Researcher: The target is elongation factor 1-beta from the TACK group: MAENALLIEIIPDDPDVNLDEILKKIQDTLPADVTLKDYKVEPFVFGLNKLKIMLIIPEKEGLTTEIEETINSIPGISAEILSITRL

The starting nanobody, numbered sequentially rather than by an antibody scheme, is: DVQLVESGGGLVQPGGSLRLSCAASGDISSINLMGWYRQAPGKQRELVATILRRGKTLYADSVKGRFTISRDNAKNTVYLQMNSLRPEDTAVYYCNAVRFLGLGYRVEYWGQGTLVTVSS

Structure prediction before any mutation:
Amino acid sequence: MAENALLIEIIPDDPDVNLDEILKKIQDTLPADVTLKDYKVEPFVFGLNKLKIMLIIPEKEGLTTEIEETINSIPGISAEILSITRL
Amino acid sequence: DVQLVESGGGLVQPGGSLRLSCAASGDISSINLMGWYRQAPGKQRELVATILRRGKTLYADSVKGRFTISRDNAKNTVYLQMNSLRPEDTAVYYCNAVRFLGLGYRVEYWGQGTLVTVSS
Repeated sequence: MAENALLIEIIPDDPDVNLDEILKKIQDTLPADVTLKDYKVEPFVFGLNKLKIMLIIPEKEGLTTEIEETINSIPGISAEILSITRL
Repeated sequence: DVQLVESGGGLVQPGGSLRLSCAASGDISSINLMGWYRQAPGKQRELVATILRRGKTLYADSVKGRFTISRDNAKNTVYLQMNSLRPEDTAVYYCNAVRFLGLGYRVEYWGQGTLVTVSS
């Protein structure tokens, strides 16, 4: 079965957004066939931190769009897909 | 490759306005963010504003409420609307674009710069 690695960057609206809570919300919201493989919080710009996550997903039409939309529905953050790599 | 061409700089009085443009061309479909930096004489280059592919905007504290970054996707052009200009905004303004190449790697593209002088 073909799988892809999805690298996503999550940027909070302000420094007070708790990225640990955001990560938990993401895990609770993602579809069952999506696996969180790794994550990292790192500095960004203007005093913000960003959360990077790596997801392992099946190759499935529309799933990448669904994931991006699902994460972006979480208040207080914006998410962007950085890369998609076939495994 | 990506080419960035800035325009719109000039001489303006304090309190005035300018709009900078950055036209992007080439392989632009995978650019993750674009932004404006500035460098005043004798100072290090600093990030002023950035706009992400999906439209989120971020600003340096020194320009919040005065500068607005925006994008016209049909023209592949990013703008910096600069209002209420102050002498300390005098600098060469550079357009920047970033393409991420996976975990931990990125390519940055820079324009030639456009000079903004705020003086009475």

Modeller: None of these binders has been made or tested; structures and binding effects alike are predictions.

Researcher: Is the interaction likely to be reinforced by Y59H/F100Y/L103M?

Modeller: Yes, likely greatly reinforced, and this variant becomes the parent. In CDR3, Tyr100 keeps phenylalanine's contact with target Leu82, and its hydroxyl allows a hydrogen bond to target Lys50. Flexible Met103 retains leucine's contacts with target Leu7 and Lys52, reaches Tyr39 and Met54 too, and forms a backbone hydrogen bond with Lys52. Binder Asn32 gains a hydrogen bond to the target's Leu82 backbone, while position 59 still only grazes target Phe46. The substitutions come together, so none can take sole credit.

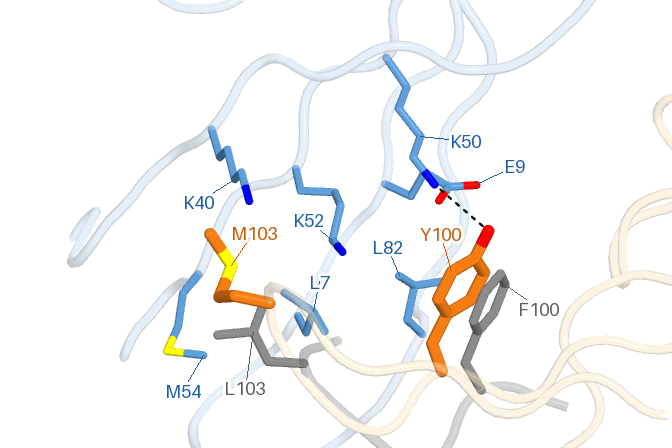
L103M and F100Y near target Leu7, Lys50, Lys52, Met54 and Leu82, with old side chains gray, new ones orange and target residues blue. Dashes in these pictures mark polar contacts in a single prediction; the discussion ignores those that don't recur across predictions.

Researcher: If we make G104Y, do we lose affinity?

Modeller: No, we are predicted to gain it, and the substitution is carried forward. Glycine hardly reaches target Lys52, whereas tyrosine hydrogen-bonds to target Asp38 and rests against Lys40. Giving CDR3 a polar hold on this charged stretch of strand probably explains the gain.

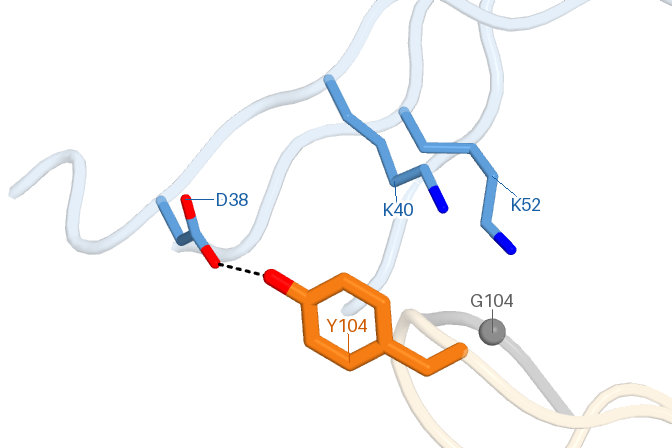
G104Y with target Asp38, Lys40 and Lys52.

Researcher: What does T50Q/K56F/Y104D do to affinity?

Modeller: It lowers predicted affinity sharply, so the parent stays. Phe56 keeps contact with target Ser78 but cannot form lysine's salt bridge to Asp13. Asp104 trades tyrosine's contacts for a salt bridge with target Lys40, and Gln50, like threonine, only skims the target around Val45. The lost Asp13 pairing may matter, but it isn't isolated.

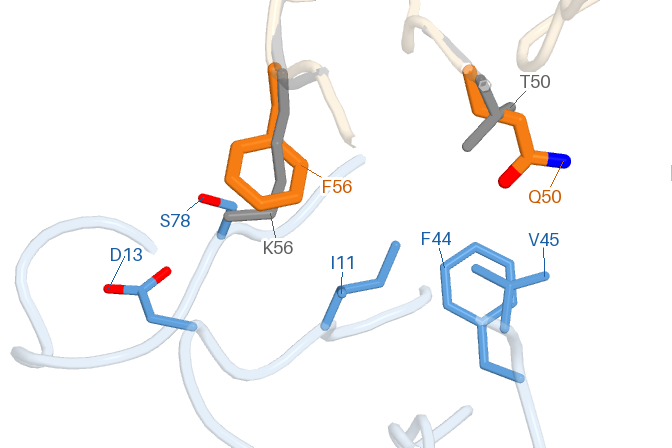
K56F and T50Q with target Asp13, Phe44, Val45 and Ser78.

Researcher: Is the interaction likely to be reinforced by L52K/L58Q/Y104P?

Modeller: No, likely severely undermined. No reliable binding arrangement emerges, so the new contacts are unknown. In the parent, CDR2's Leu52 lies against target Ile11 and Glu80, and Leu58 against Phe44, Phe46 and Leu48. Polar replacements plausibly suit these largely greasy surfaces poorly, and proline cannot supply Tyr104's hydrogen bond.

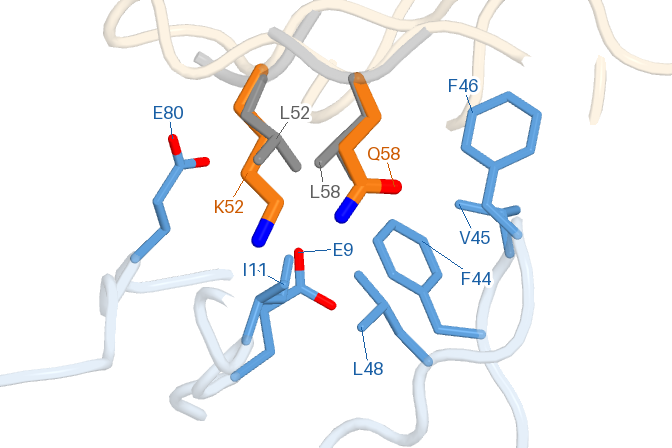
L52K and L58Q, overlaid on the parent's pose, with target Ile11, Phe44, Phe46, Leu48 and Glu80.

Researcher: If we make E108D, do we lose affinity?

Modeller: No, predicted affinity is kept, and so is the parent. This shortens an acidic CDR3 side chain that has no lasting contact with the target in either form.

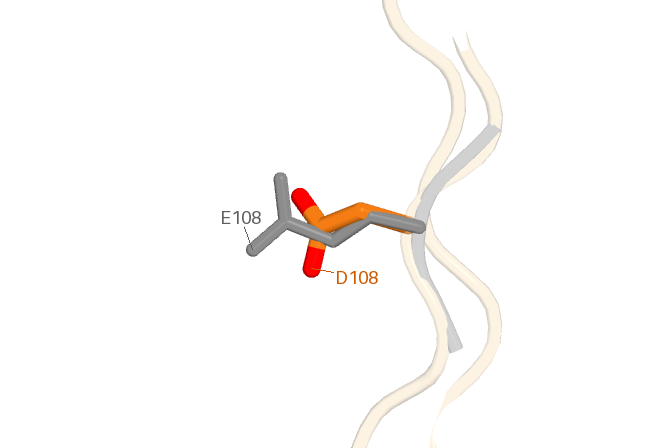
E108D, with no target residue close enough to show.

Researcher: What does V98I do to affinity?

Modeller: Nothing meaningful; modelled affinity holds steady. Neither residue at this CDR3 position consistently touches the target, so the extra carbon probably has nothing there to cover.

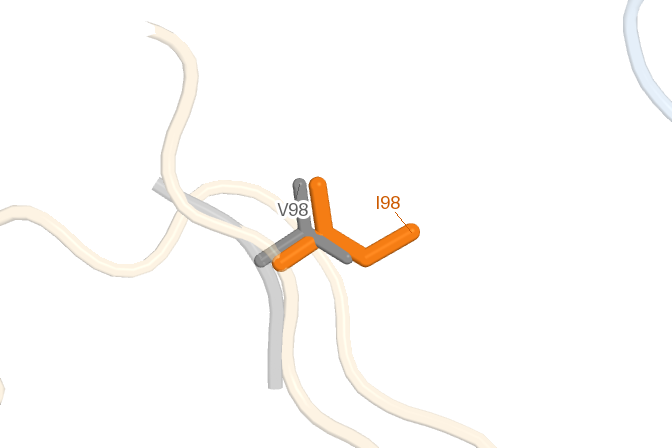
V98I, with no target residue nearby.

Researcher: Is the interaction likely to be reinforced by Y105S?

Modeller: No, likely left as is. Unlike its neighbour Tyr104, binder Tyr105 makes no stable target contact, and neither does serine, so the ring appears dispensable.

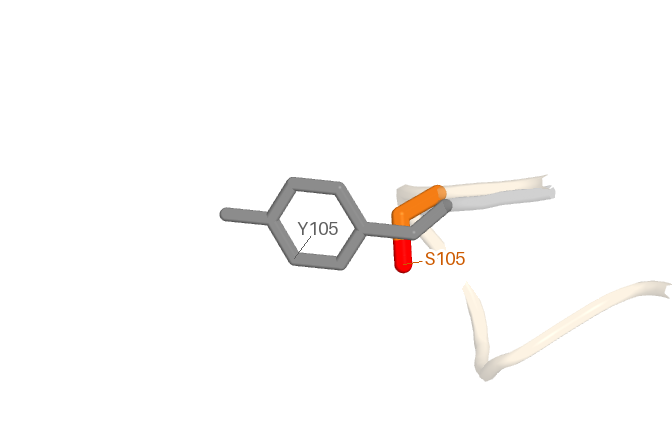
Y105S, with no target residue in range.

Researcher: If we make Y104N, do we lose affinity?

Modeller: No, affinity is expected to hold, though the parent retains tyrosine. Asparagine gives up the bond to target Asp38 and the packing against Lys40, but hydrogen-bonds to Lys40 instead. This suggests the position benefits from a polar link and needn't be aromatic.

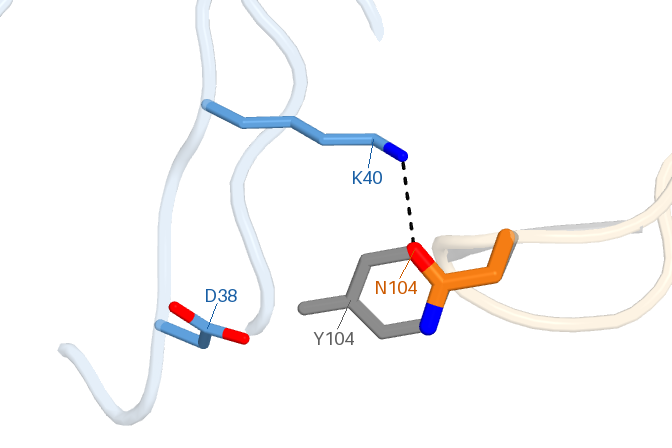
Y104N with target Asp38 and Lys40.

Researcher: What does Y100R do to affinity?

Modeller: It lowers it greatly in the prediction. Arginine still touches target Leu82 and gains salt bridges to Glu9 and Glu42, but it places a positive charge beside the target's Lys50 and Lys52. Tyrosine's hydrogen bond to Lys50 disappears, as does binder Asn32's bond to the Leu82 backbone. Repulsion and those losses apparently outweigh the new pairings.

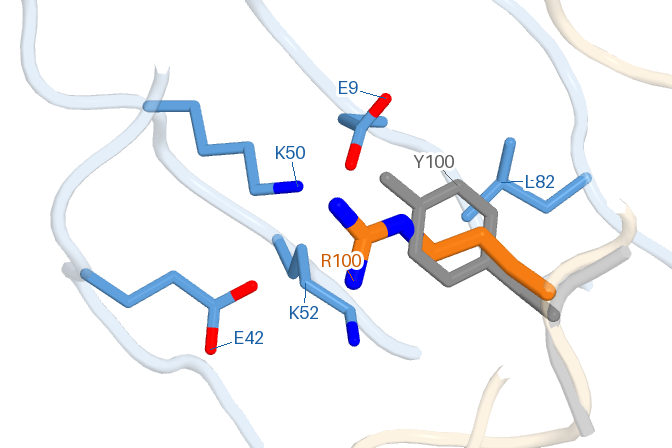
Y100R with target Glu9, Glu42, Lys50, Lys52 and Leu82.

Researcher: Is the interaction likely to be reinforced by L52V?

Modeller: No, likely unchanged, so leucine stays. The shorter valine keeps contact with target Glu80 but loses Ile11, which binder Lys56 now touches, perhaps compensating. Binder Arg53 also loses its backbone hydrogen bond with Glu80, at no evident net cost.

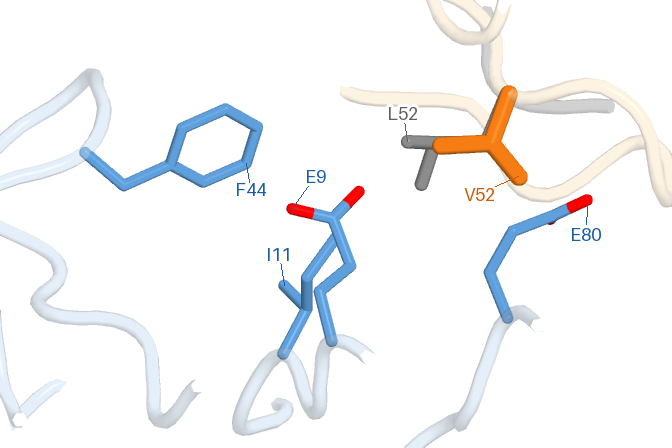
L52V with target Ile11 and Glu80.

Researcher: If we make L52N/R54K/M103Y, do we lose affinity?

Modeller: Yes, predicted affinity falls steeply. Asn52 loses target Ile11 and scarcely meets Glu80. Lys54 preserves arginine's salt bridge to target Glu68 and its packing against Glu80, but not the backbone hydrogen bond there. Binder Arg53 swaps its own backbone bond with Glu80 for a salt bridge.

Tyr103 keeps methionine's contacts and adds hydrogen bonds to the target backbone at Tyr39 and Lys40, yet neighbouring Tyr104 loses hold of Asp38 and Lys40. A weakened CDR2 grip and a disturbed CDR3 could both contribute.

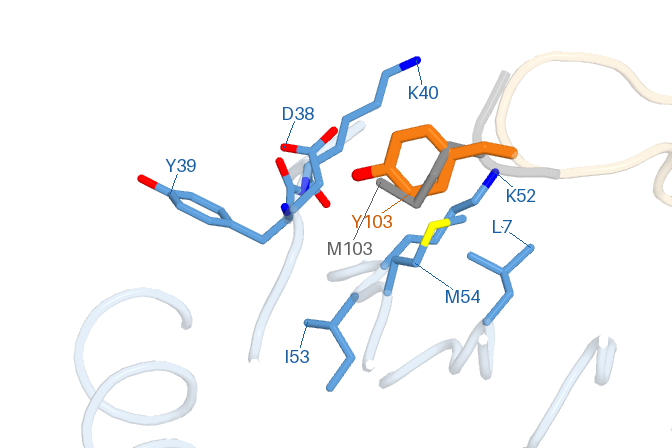
M103Y with target Leu7, Asp38, Tyr39, Lys40, Lys52 and Met54.

Researcher: What does H59Y do to affinity?

Modeller: Nothing meaningful is predicted, and histidine stays. Either ring only brushes target Phe46. Since this restores the starting residue, the first variant's gain probably comes from F100Y, L103M or both.

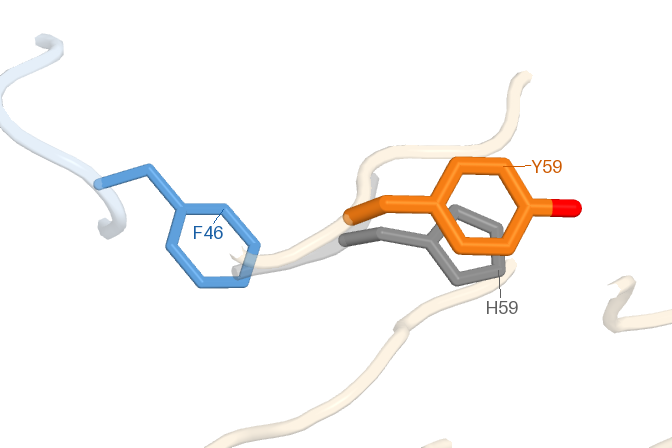
H59Y with target Phe46.

Researcher: Is the interaction likely to be reinforced by L52Q?

Modeller: No, likely undermined. Glutamine hydrogen-bonds to target Glu9 but abandons leucine's packing against Ile11 and Glu80. Given that valine is tolerated, nonpolar contact seems more valuable here than an exposed polar bond.

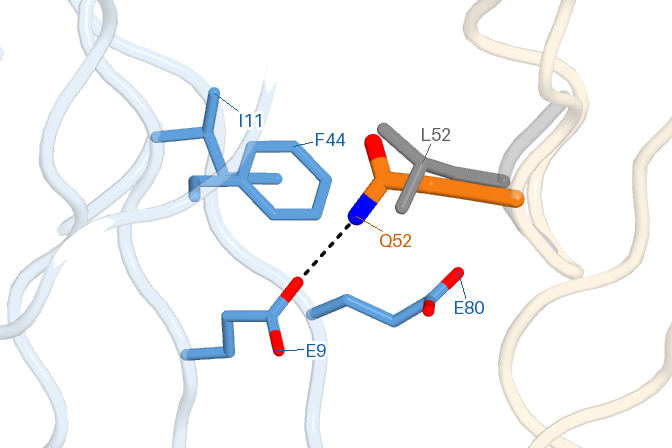
L52Q with target Glu9, Ile11 and Glu80.

Researcher: If we make R53K, do we lose affinity?

Modeller: No, computed affinity is kept, with no gain to carry forward. Both residues make a backbone hydrogen bond with target Glu80, which presumably depends little on which basic side chain is present.

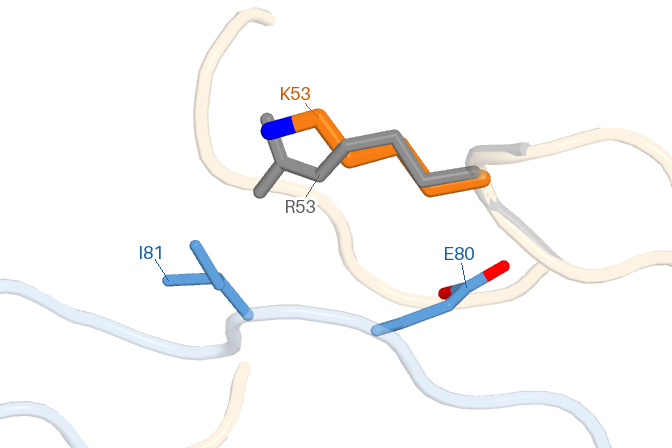
R53K with target Glu80 and Ile81.

Researcher: What does N32I do to affinity?

Modeller: It lowers the expected affinity. In CDR1, isoleucine still lies against target Leu82 but lacks asparagine's amide for bonding to that backbone. Binder Met103 also loses contact with target Tyr39 and Lys40, and Tyr104 with Lys40. A new salt bridge from binder Arg53 to target Glu80 apparently doesn't make up the difference.

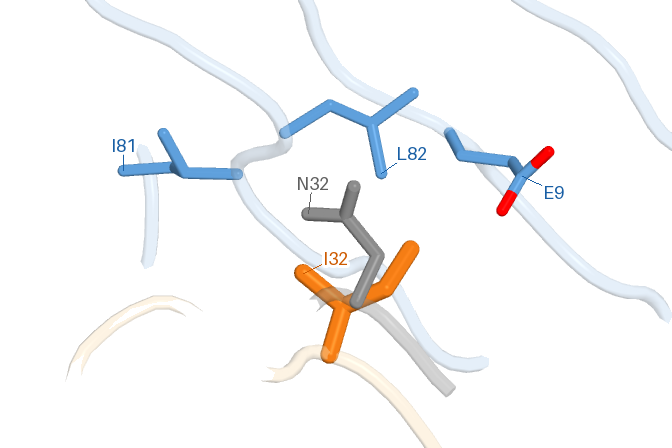
N32I with target Glu9, Ile81 and Leu82.

Researcher: Is the interaction likely to be reinforced by G102Y?

Modeller: No, likely weakened. Tyrosine, like glycine, is only marginally in contact with target Leu7 and Lys52, and binder Met103 loses its contact with Lys40. The contacts explain little here; glycine may allow a CDR3 shape that tyrosine hinders.

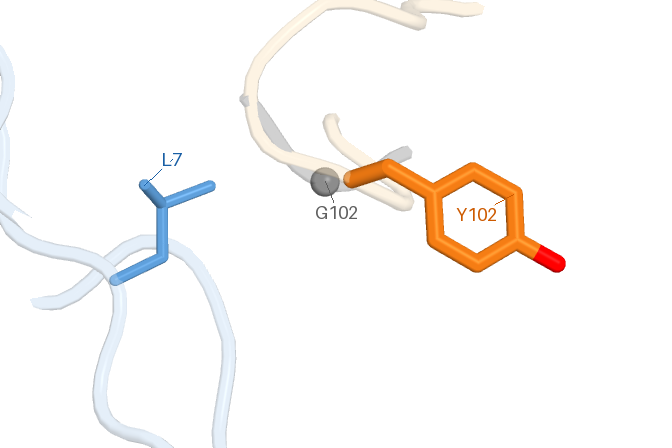
G102Y with target Leu7.

Researcher: Which design comes out best overall?

Modeller: The one carrying Y59H/F100Y/L103M/G104Y. It is predicted to bind far better than the start, with moderate confidence in the modelled interface.

Its sequence is: DVQLVESGGGLVQPGGSLRLSCAASGDISSINLMGWYRQAPGKQRELVATILRRGKTLHADSVKGRFTISRDNAKNTVYLQMNSLRPEDTAVYYCNAVRYLGMYYRVEYWGQGTLVTVSS

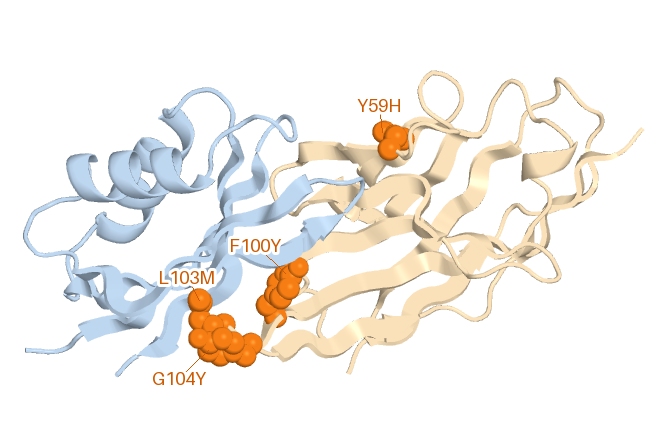
The final complex, with the target pale blue, the binder pale orange and side chains that differ from the start as orange spheres.

Researcher: What does this target want from a binder?

Modeller: The predictions favor nonpolar coverage of its strands, supported by well-placed polar bonds. In CDR3, that means uncharged tyrosine at 100 by target Lys50 and Leu82, methionine at 103 across Leu7, Tyr39, Lys52 and Met54, and tyrosine or asparagine at 104 by Asp38 and Lys40. In CDR1, they favor Asn32 bonding to the target's Leu82 backbone.

In CDR2, they favor leucine or valine at 52. The best design also keeps Arg54 and Lys56 paired with target Glu68 and Asp13, and Leu47, Leu58 and Ala60 around target Phe46, though none of these is varied alone. Binder positions 53, 59, 98, 105 and 108 tolerate the substitutions tried.

The predictions argue against a positive charge at 100, polar residues at 52, losing the amide at 32 and a bulky ring in place of Gly102. A new salt bridge or hydrogen bond can still accompany weaker predicted binding when existing contacts are given up for it.